Student: Which surface of the target does this minibinder cover? The target is a DUF2188 domain-containing protein from Pseudonocardiaceae.

Target: MPHAPNKVIIEPITVNYTPDGPNWTITVTQGSKELKATEPGLIAARCRADQITEELEPDKHTRVVVHTLNGDPIEFTMAYLQARHGVSAAGLITQQRTNSPNYQY

Starting binder: MSKITEDLPEDLIDFIVNIALALQLKAKKKGLKLKRIEIKTPFSKIVIDDKGKGKFEVYYEPIKKLSPEEQKLIEKMIERVRKALEERLKQ

Modelled complex:
Amino acid sequence: MPHAPNKVIIEPITVNYTPDGPNWTITVTQGSKELKATEPGLIAARCRADQITEELEPDKHTRVVVHTLNGDPIEFTMAYLQARHGVSAAGLITQQRTNSPNYQY
Amino acid sequence: MSKITEDLPEDLIDFIVNIALALQLKAKKKGLKLKRIEIKTPFSKIVIDDKGKGKFEVYYEPIKKLSPEEQKLIEKMIERVRKALEERLKQ
Repeated sequence: MPHAPNKVIIEPITVNYTPDGPNWTITVTQGSKELKATEPGLIAARCRADQITEELEPDKHTRVVVHTLNGDPIEFTMAYLQARHGVSAAGLITQQRTNSPNYQY
Repeated sequence: MSKITEDLPEDLIDFIVNIALALQLKAKKKGLKLKRIEIKTPFSKIVIDDKGKGKFEVYYEPIKKLSPEEQKLIEKMIERVRKALEERLKQ
């Protein structure tokens, strides 16, 4: 199989946030690439993540980024809404109805 | 000026897209199909239905009466969510 340059990078970028003492560590992954950074707050961590993801995939129309806190996107949303806007996240997110029978058909 | 009001709608769009993308991509890796995602925000319930063939239906159910301006913002928000999901979850 001839090796052709693959210039299409459509793999999703995942930014995972973990508490790290008084700081937040982000782990940014895309395919086999992994980068880490540490910031003093969740808002600063998100800003750093935006910078890193833009460098990894400059074209915003092809950039797919998901953010998770300890692997959970709902936990990230709750923490970020609280940090940024002071919004209580009680009852914020429900995940519903997987494995639809229509899928198999 | 009212930075919270302006920033909050954009942040909500970002969060809804983020949650839906993460859940859809996780399900796809497991060979599962997420037919419906319901996201309960402090202002409304957002429903995302996978209609198949790369199409989604996104709508909201207000939790409290919304002003005409808030209603217009949420309608703009759900349209942007639908477009983002259809664009980013293409095969």

Tutor: The binder's first helix lies against a helical face of the target, from Pro73 to His85, while its first strand meets the target's stretch from Leu92 to Thr98. All structures and binding effects here are computed predictions, not measurements. Each trial mutates the binder and is compared with the best design so far.

Student: How is binding affected by Lys35 to Gln with Thr41 to Val?

Tutor: Very negatively, the prediction says. In the binder's first strand, Lys35 grazes target Ser100 and Thr41 rests on Leu92. The variant has no reliable pose, and neither mutation can be singled out.

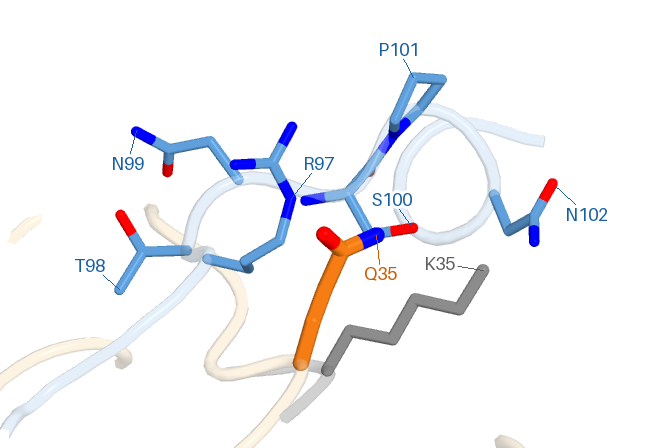
Lys35 to Gln, overlaid on the earlier pose near target Arg97 to Asn102, with the old side chain gray, the new orange and target residues blue. These views use one predicted model apiece and draw its polar contacts as dashes; the description keeps to bonds found in a majority of the models.

Student: True or false: Phe15 to Trp makes a weaker binder.

Tutor: True, it is predicted to be much weaker. Phe15, in the first helix, nestles against target Thr77, Tyr80 and Leu81. With Trp, no dependable pose emerges; perhaps the larger ring fits less comfortably.

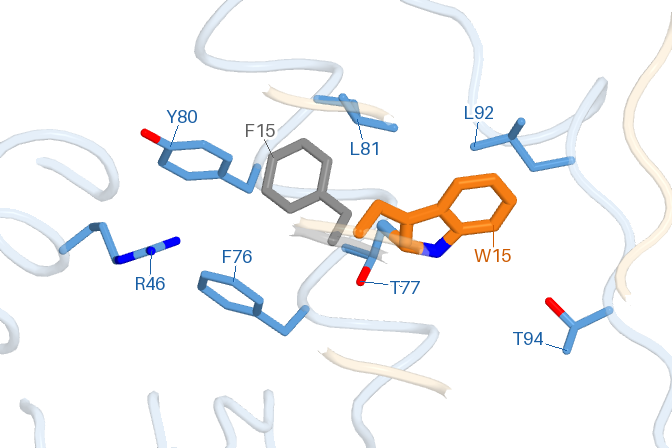
Phe15 to Trp beside target Thr77, Tyr80 and Leu81.

Student: Does Leu21 to Glu weaken or strengthen the grip?

Tutor: It greatly weakens the modelled grip. Leu21, on the same helix, brushes target Val64, Val65 and Val66. Glu leaves the pose uncertain, plausibly because a charge is costly beside these greasy side chains.

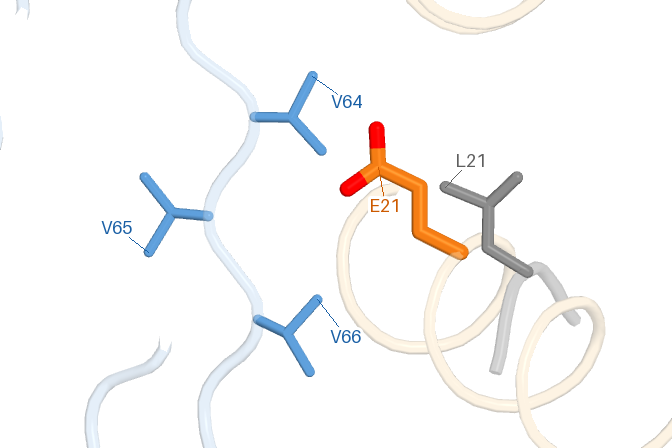
Leu21 to Glu beside target Val64, Val65 and Val66.

Student: Tell me whether Arg36 to Ala with Arg88 to Lys gains or loses affinity.

Tutor: It gains a lot of predicted affinity. Arg36 only skims target Arg97, whereas Ala36 packs against it and forms a backbone hydrogen bond, perhaps helped by removing charge repulsion. In the second helix, Lys88 keeps Arg88's contact with target Val64 and adds hydrogen bonds to the Lys60 and Arg63 backbone. Either could be responsible, and both carry forward.

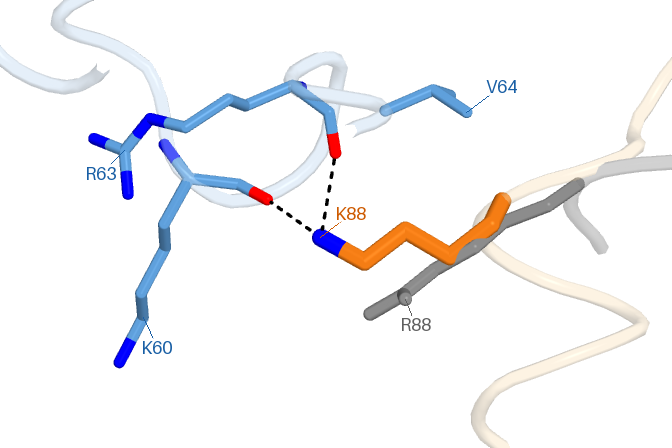
Arg88 to Lys beside target Lys60, Arg63 and Val64.

Student: What do Lys26 to Glu and Glu87 to Ala do to binding?

Tutor: They lower it in the prediction. Helix position 26 has no lasting target contact either way, but Ala87 gives up Glu87's hydrogen bond and packing with target His61, a possible cause.

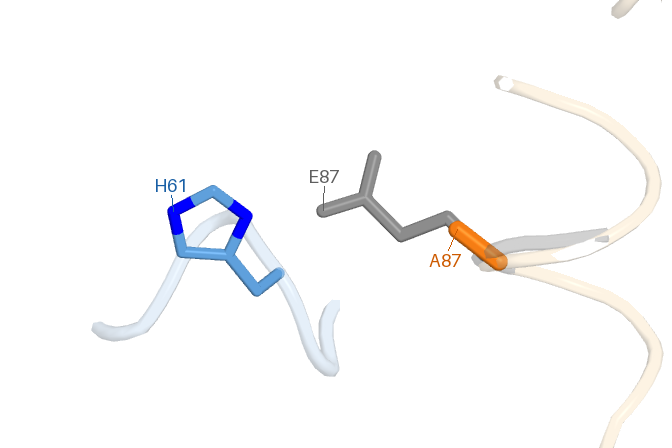
Glu87 to Ala beside target His61.

Student: True or false: Ile39 to Thr weakens binding.

Tutor: True, and the computed drop is large. Ile39, in the first strand, leans on target Thr94. The smaller, more polar Thr loses that contact, suggesting that hydrophobic bulk matters here.

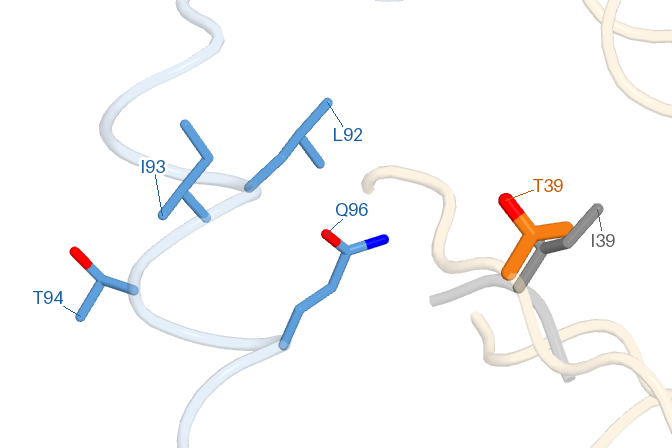
Ile39 to Thr near target Thr94 and Gln96.

Student: Do Lys26 to Phe and Tyr59 to Phe loosen or tighten the grip?

Tutor: They are expected to loosen it greatly. Neither position 26 nor 59, in the third strand, holds a target contact before or after. Binder Lys33 stops packing against target Asn99, but the contacts hardly explain so large a loss.

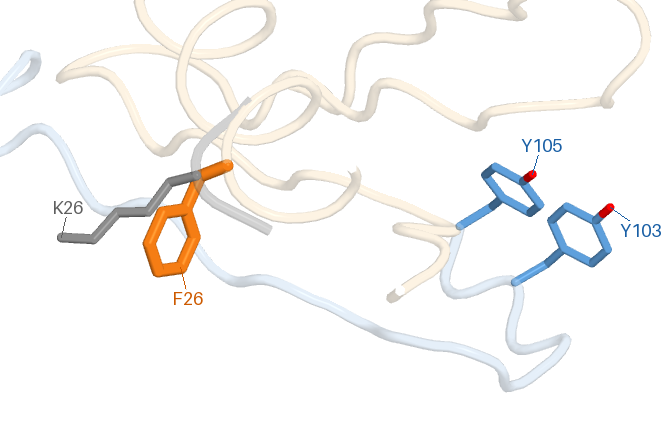
Lys26 to Phe near target Tyr103 and Tyr105.

Student: Does Leu32 to Arg with Ile37 to Leu gain or lose affinity?

Tutor: Neither; predicted affinity is about the same. Loop position 32 trades target Tyr103 for Thr98, while strand position 37 touches only lightly around Gln95 either way. The pair is not kept.

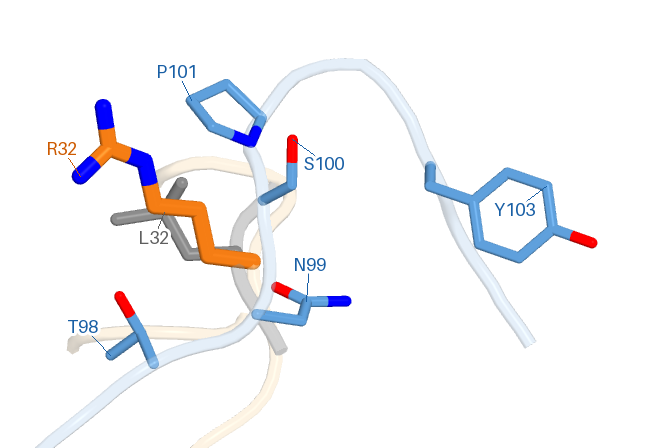
Leu32 to Arg near target Thr98 and Tyr103.

Student: How does binding respond to Leu8 to Phe with Phe15 to Trp?

Tutor: Negatively, as modelled. In the first helix, Phe8 still meets target His85, and Trp15 now has a pose against Thr77, Tyr80 and Leu81. The bigger side chains find no new partners, and binder Ile39 loses target Thr94.

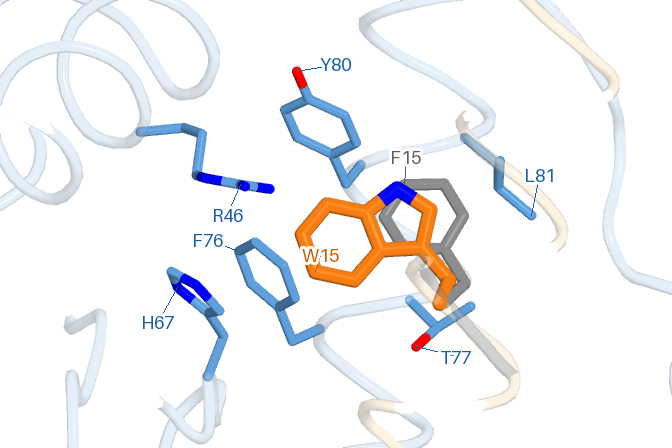
Phe15 to Trp beside target Thr77, Tyr80 and Leu81.

Student: True or false: Lys33 to Leu with Thr41 to Asn makes a weaker binder.

Tutor: False; predicted binding barely shifts. Loop position 33 keeps its packing and backbone hydrogen bond with target Asn99, a bond that needs no particular side chain. Thr41 skims target Gly91 and Leu92, Asn41 only Gly91. Neither mutation is kept.

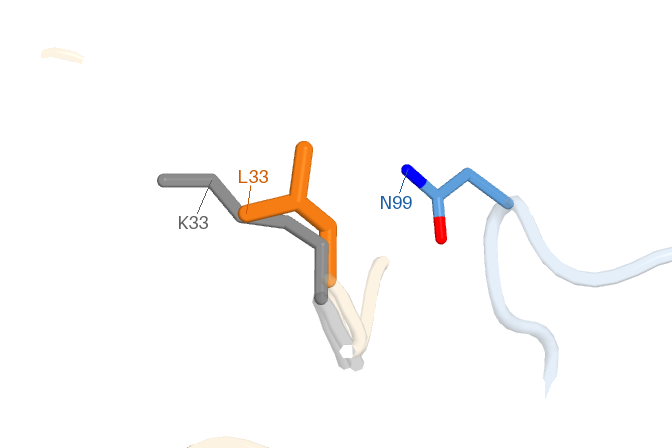
Lys33 to Leu beside target Asn99.

Student: Is the grip weaker or stronger with Leu21 to Met and Glu87 to Leu?

Tutor: Weaker, by prediction. Met21 settles against target Val66, which Leu21 only brushes, but Leu87 cannot hydrogen bond to His61 and loses touch with it. That loss may outweigh the added packing.

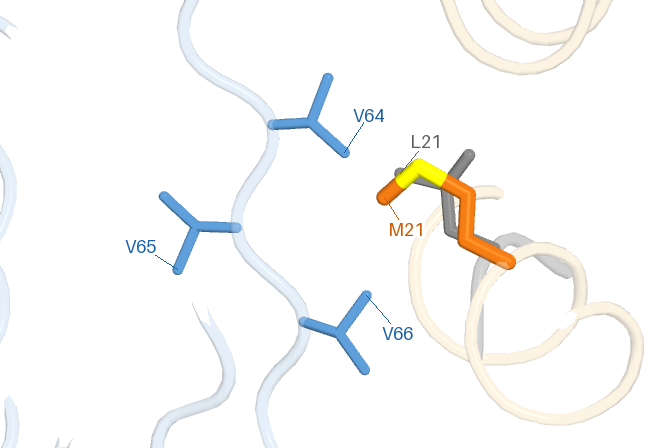
Leu21 to Met beside target Val64, Val65 and Val66.

Student: Tell me whether Leu32 to Ile gains or loses affinity.

Tutor: It gains predicted affinity and carries forward. Leu32 lies against target Tyr103, while Ile32 has no persistent contact, so the contacts leave this gain unexplained.

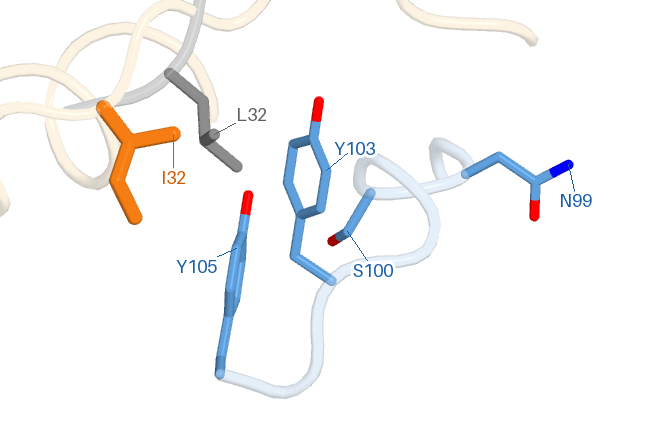
Leu32 to Ile near target Ser100 and Tyr103.

Student: How is binding affected by Leu8 to Met with Glu87 to Met?

Tutor: Negatively, the prediction says. Met8 reaches target Leu81 as well as His85, but Met87 merely grazes His61, without Glu87's hydrogen bond. That bond again looks useful, though a second mutation clouds the comparison.

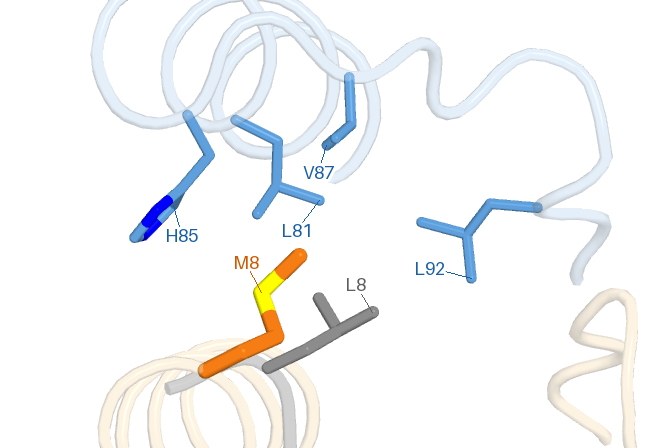
Leu8 to Met beside target Leu81 and His85.

Student: True or false: Thr5 to Ser with Lys88 to Ile weakens binding.

Tutor: True, in the model. Ser5, in the first helix, adds a faint touch on target His85. Ile88 keeps Val64 but lacks Lys88's amino group for bonding to the Lys60 and Arg63 backbone. Binder Glu87's bond to target His61 goes too, so lost polar anchoring is a likely cause.

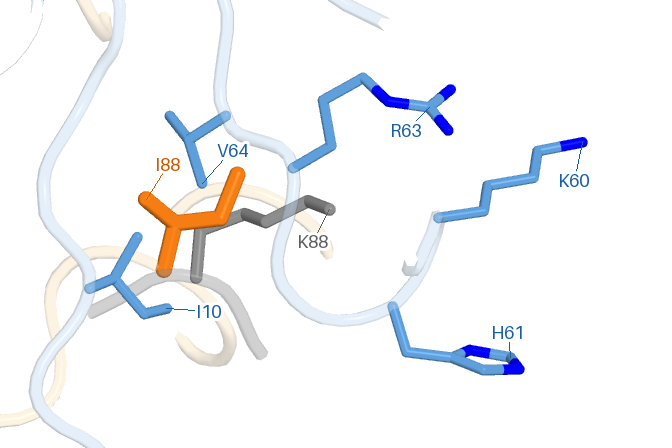
Lys88 to Ile beside target Lys60, Arg63 and Val64.

Student: Do Ser2 to Ala and Phe15 to Tyr weaken or strengthen the grip?

Tutor: They sharply weaken the computed grip. Position 2, near the binder's start, stays clear of the target. Tyr15 keeps Phe15's partners and adds target Phe76 and a hydrogen bond to Arg46, while binder Glu87 loses its bond to His61. Extra contacts need not mean a better fit, and the cause is unclear.

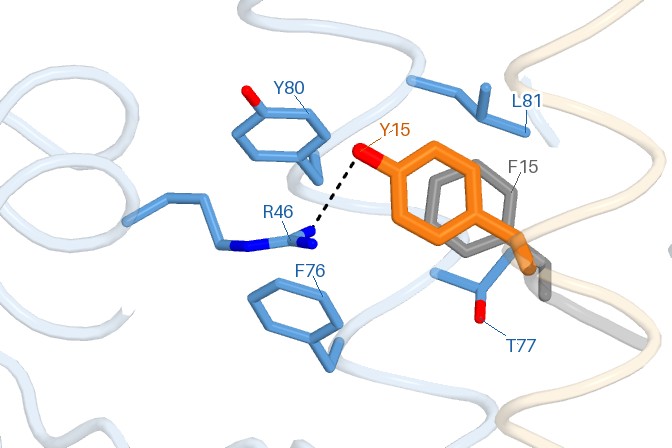
Phe15 to Tyr among target Arg46, Phe76, Thr77, Tyr80 and Leu81.

Student: Does Ile19 to Val with Ile37 to Lys gain or lose affinity?

Tutor: It loses much predicted affinity. In the first helix, the shorter Val19 keeps target Pro73 and Ile74 but loses Thr77. Position 37 has no firm contact either way. The binder shifts, breaking its Asp11 salt bridge to target Arg84. Either mutation could be the trigger.

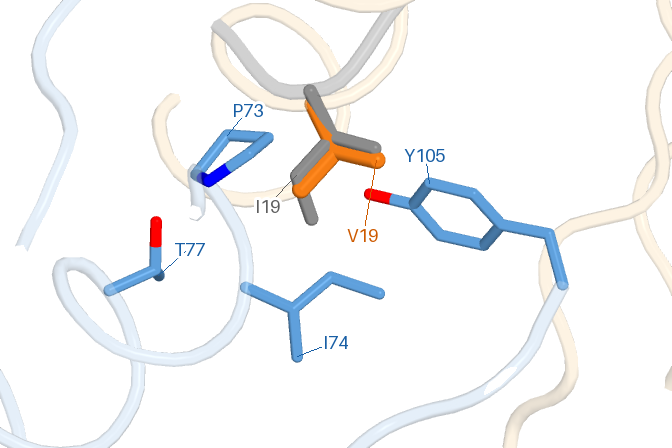
Ile19 to Val beside target Pro73, Ile74 and Thr77.

Student: What happens to binding with Leu23 to Phe and Lys30 to His?

Tutor: It is predicted to improve. Neither original helix residue holds a target contact here. Phe23 reaches target Pro73, Thr94, Gln96 and Tyr105, and His30 rests against Tyr103. The rings plausibly fill unused space, though their contributions cannot be separated. Both are kept.

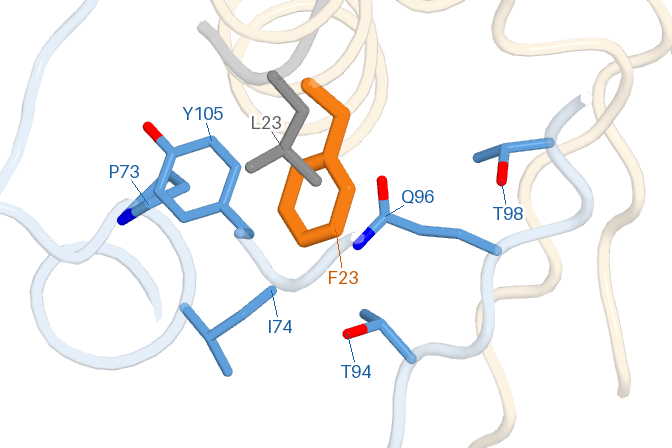
Leu23 to Phe among target Pro73, Thr94, Gln96 and Tyr105.

Student: Which design is best overall?

Tutor: That one, which combines Phe23, His30, Ile32, Ala36 and Lys88. It has a confident modelled interface and far better predicted binding than the start.

Final binder: MSKITEDLPEDLIDFIVNIALAFQLKAKKHGIKLKAIEIKTPFSKIVIDDKGKGKFEVYYEPIKKLSPEEQKLIEKMIERVRKALEEKLKQ

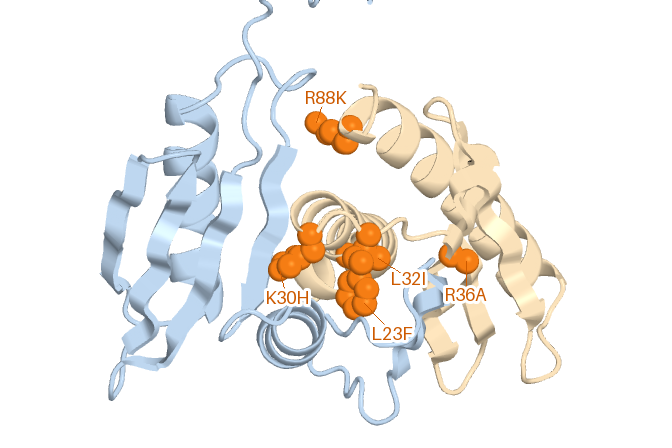
The final complex, with the target pale blue, the binder pale orange and mutated side chains as orange spheres.

Student: So what does this target want from a binder?

Tutor: The predictions favor a hydrophobic helix face, with Phe15 against target Thr77, Tyr80 and Leu81, Ile19 against Ile74, and rings at 23 and 30 toward Tyr105 and Tyr103. The acidic binder residues Asp7 and Asp11 pair with target Arg84.

They also favor Ile32 in the loop and a strand that pairs backbones with target Ile93 to Asn99, carrying small Ala36 by Arg97 and hydrophobic Ile39 on Thr94. In the second helix, they prefer the hydrogen-bonding Glu87 and Lys88, facing target His61 and the nearby backbone.

They argue against Trp at 15, Glu at 21 and Thr at 39. Tyr at 15, Val at 19 and nonpolar residues at 87 or 88 also look unfavorable, though these appear only alongside other mutations.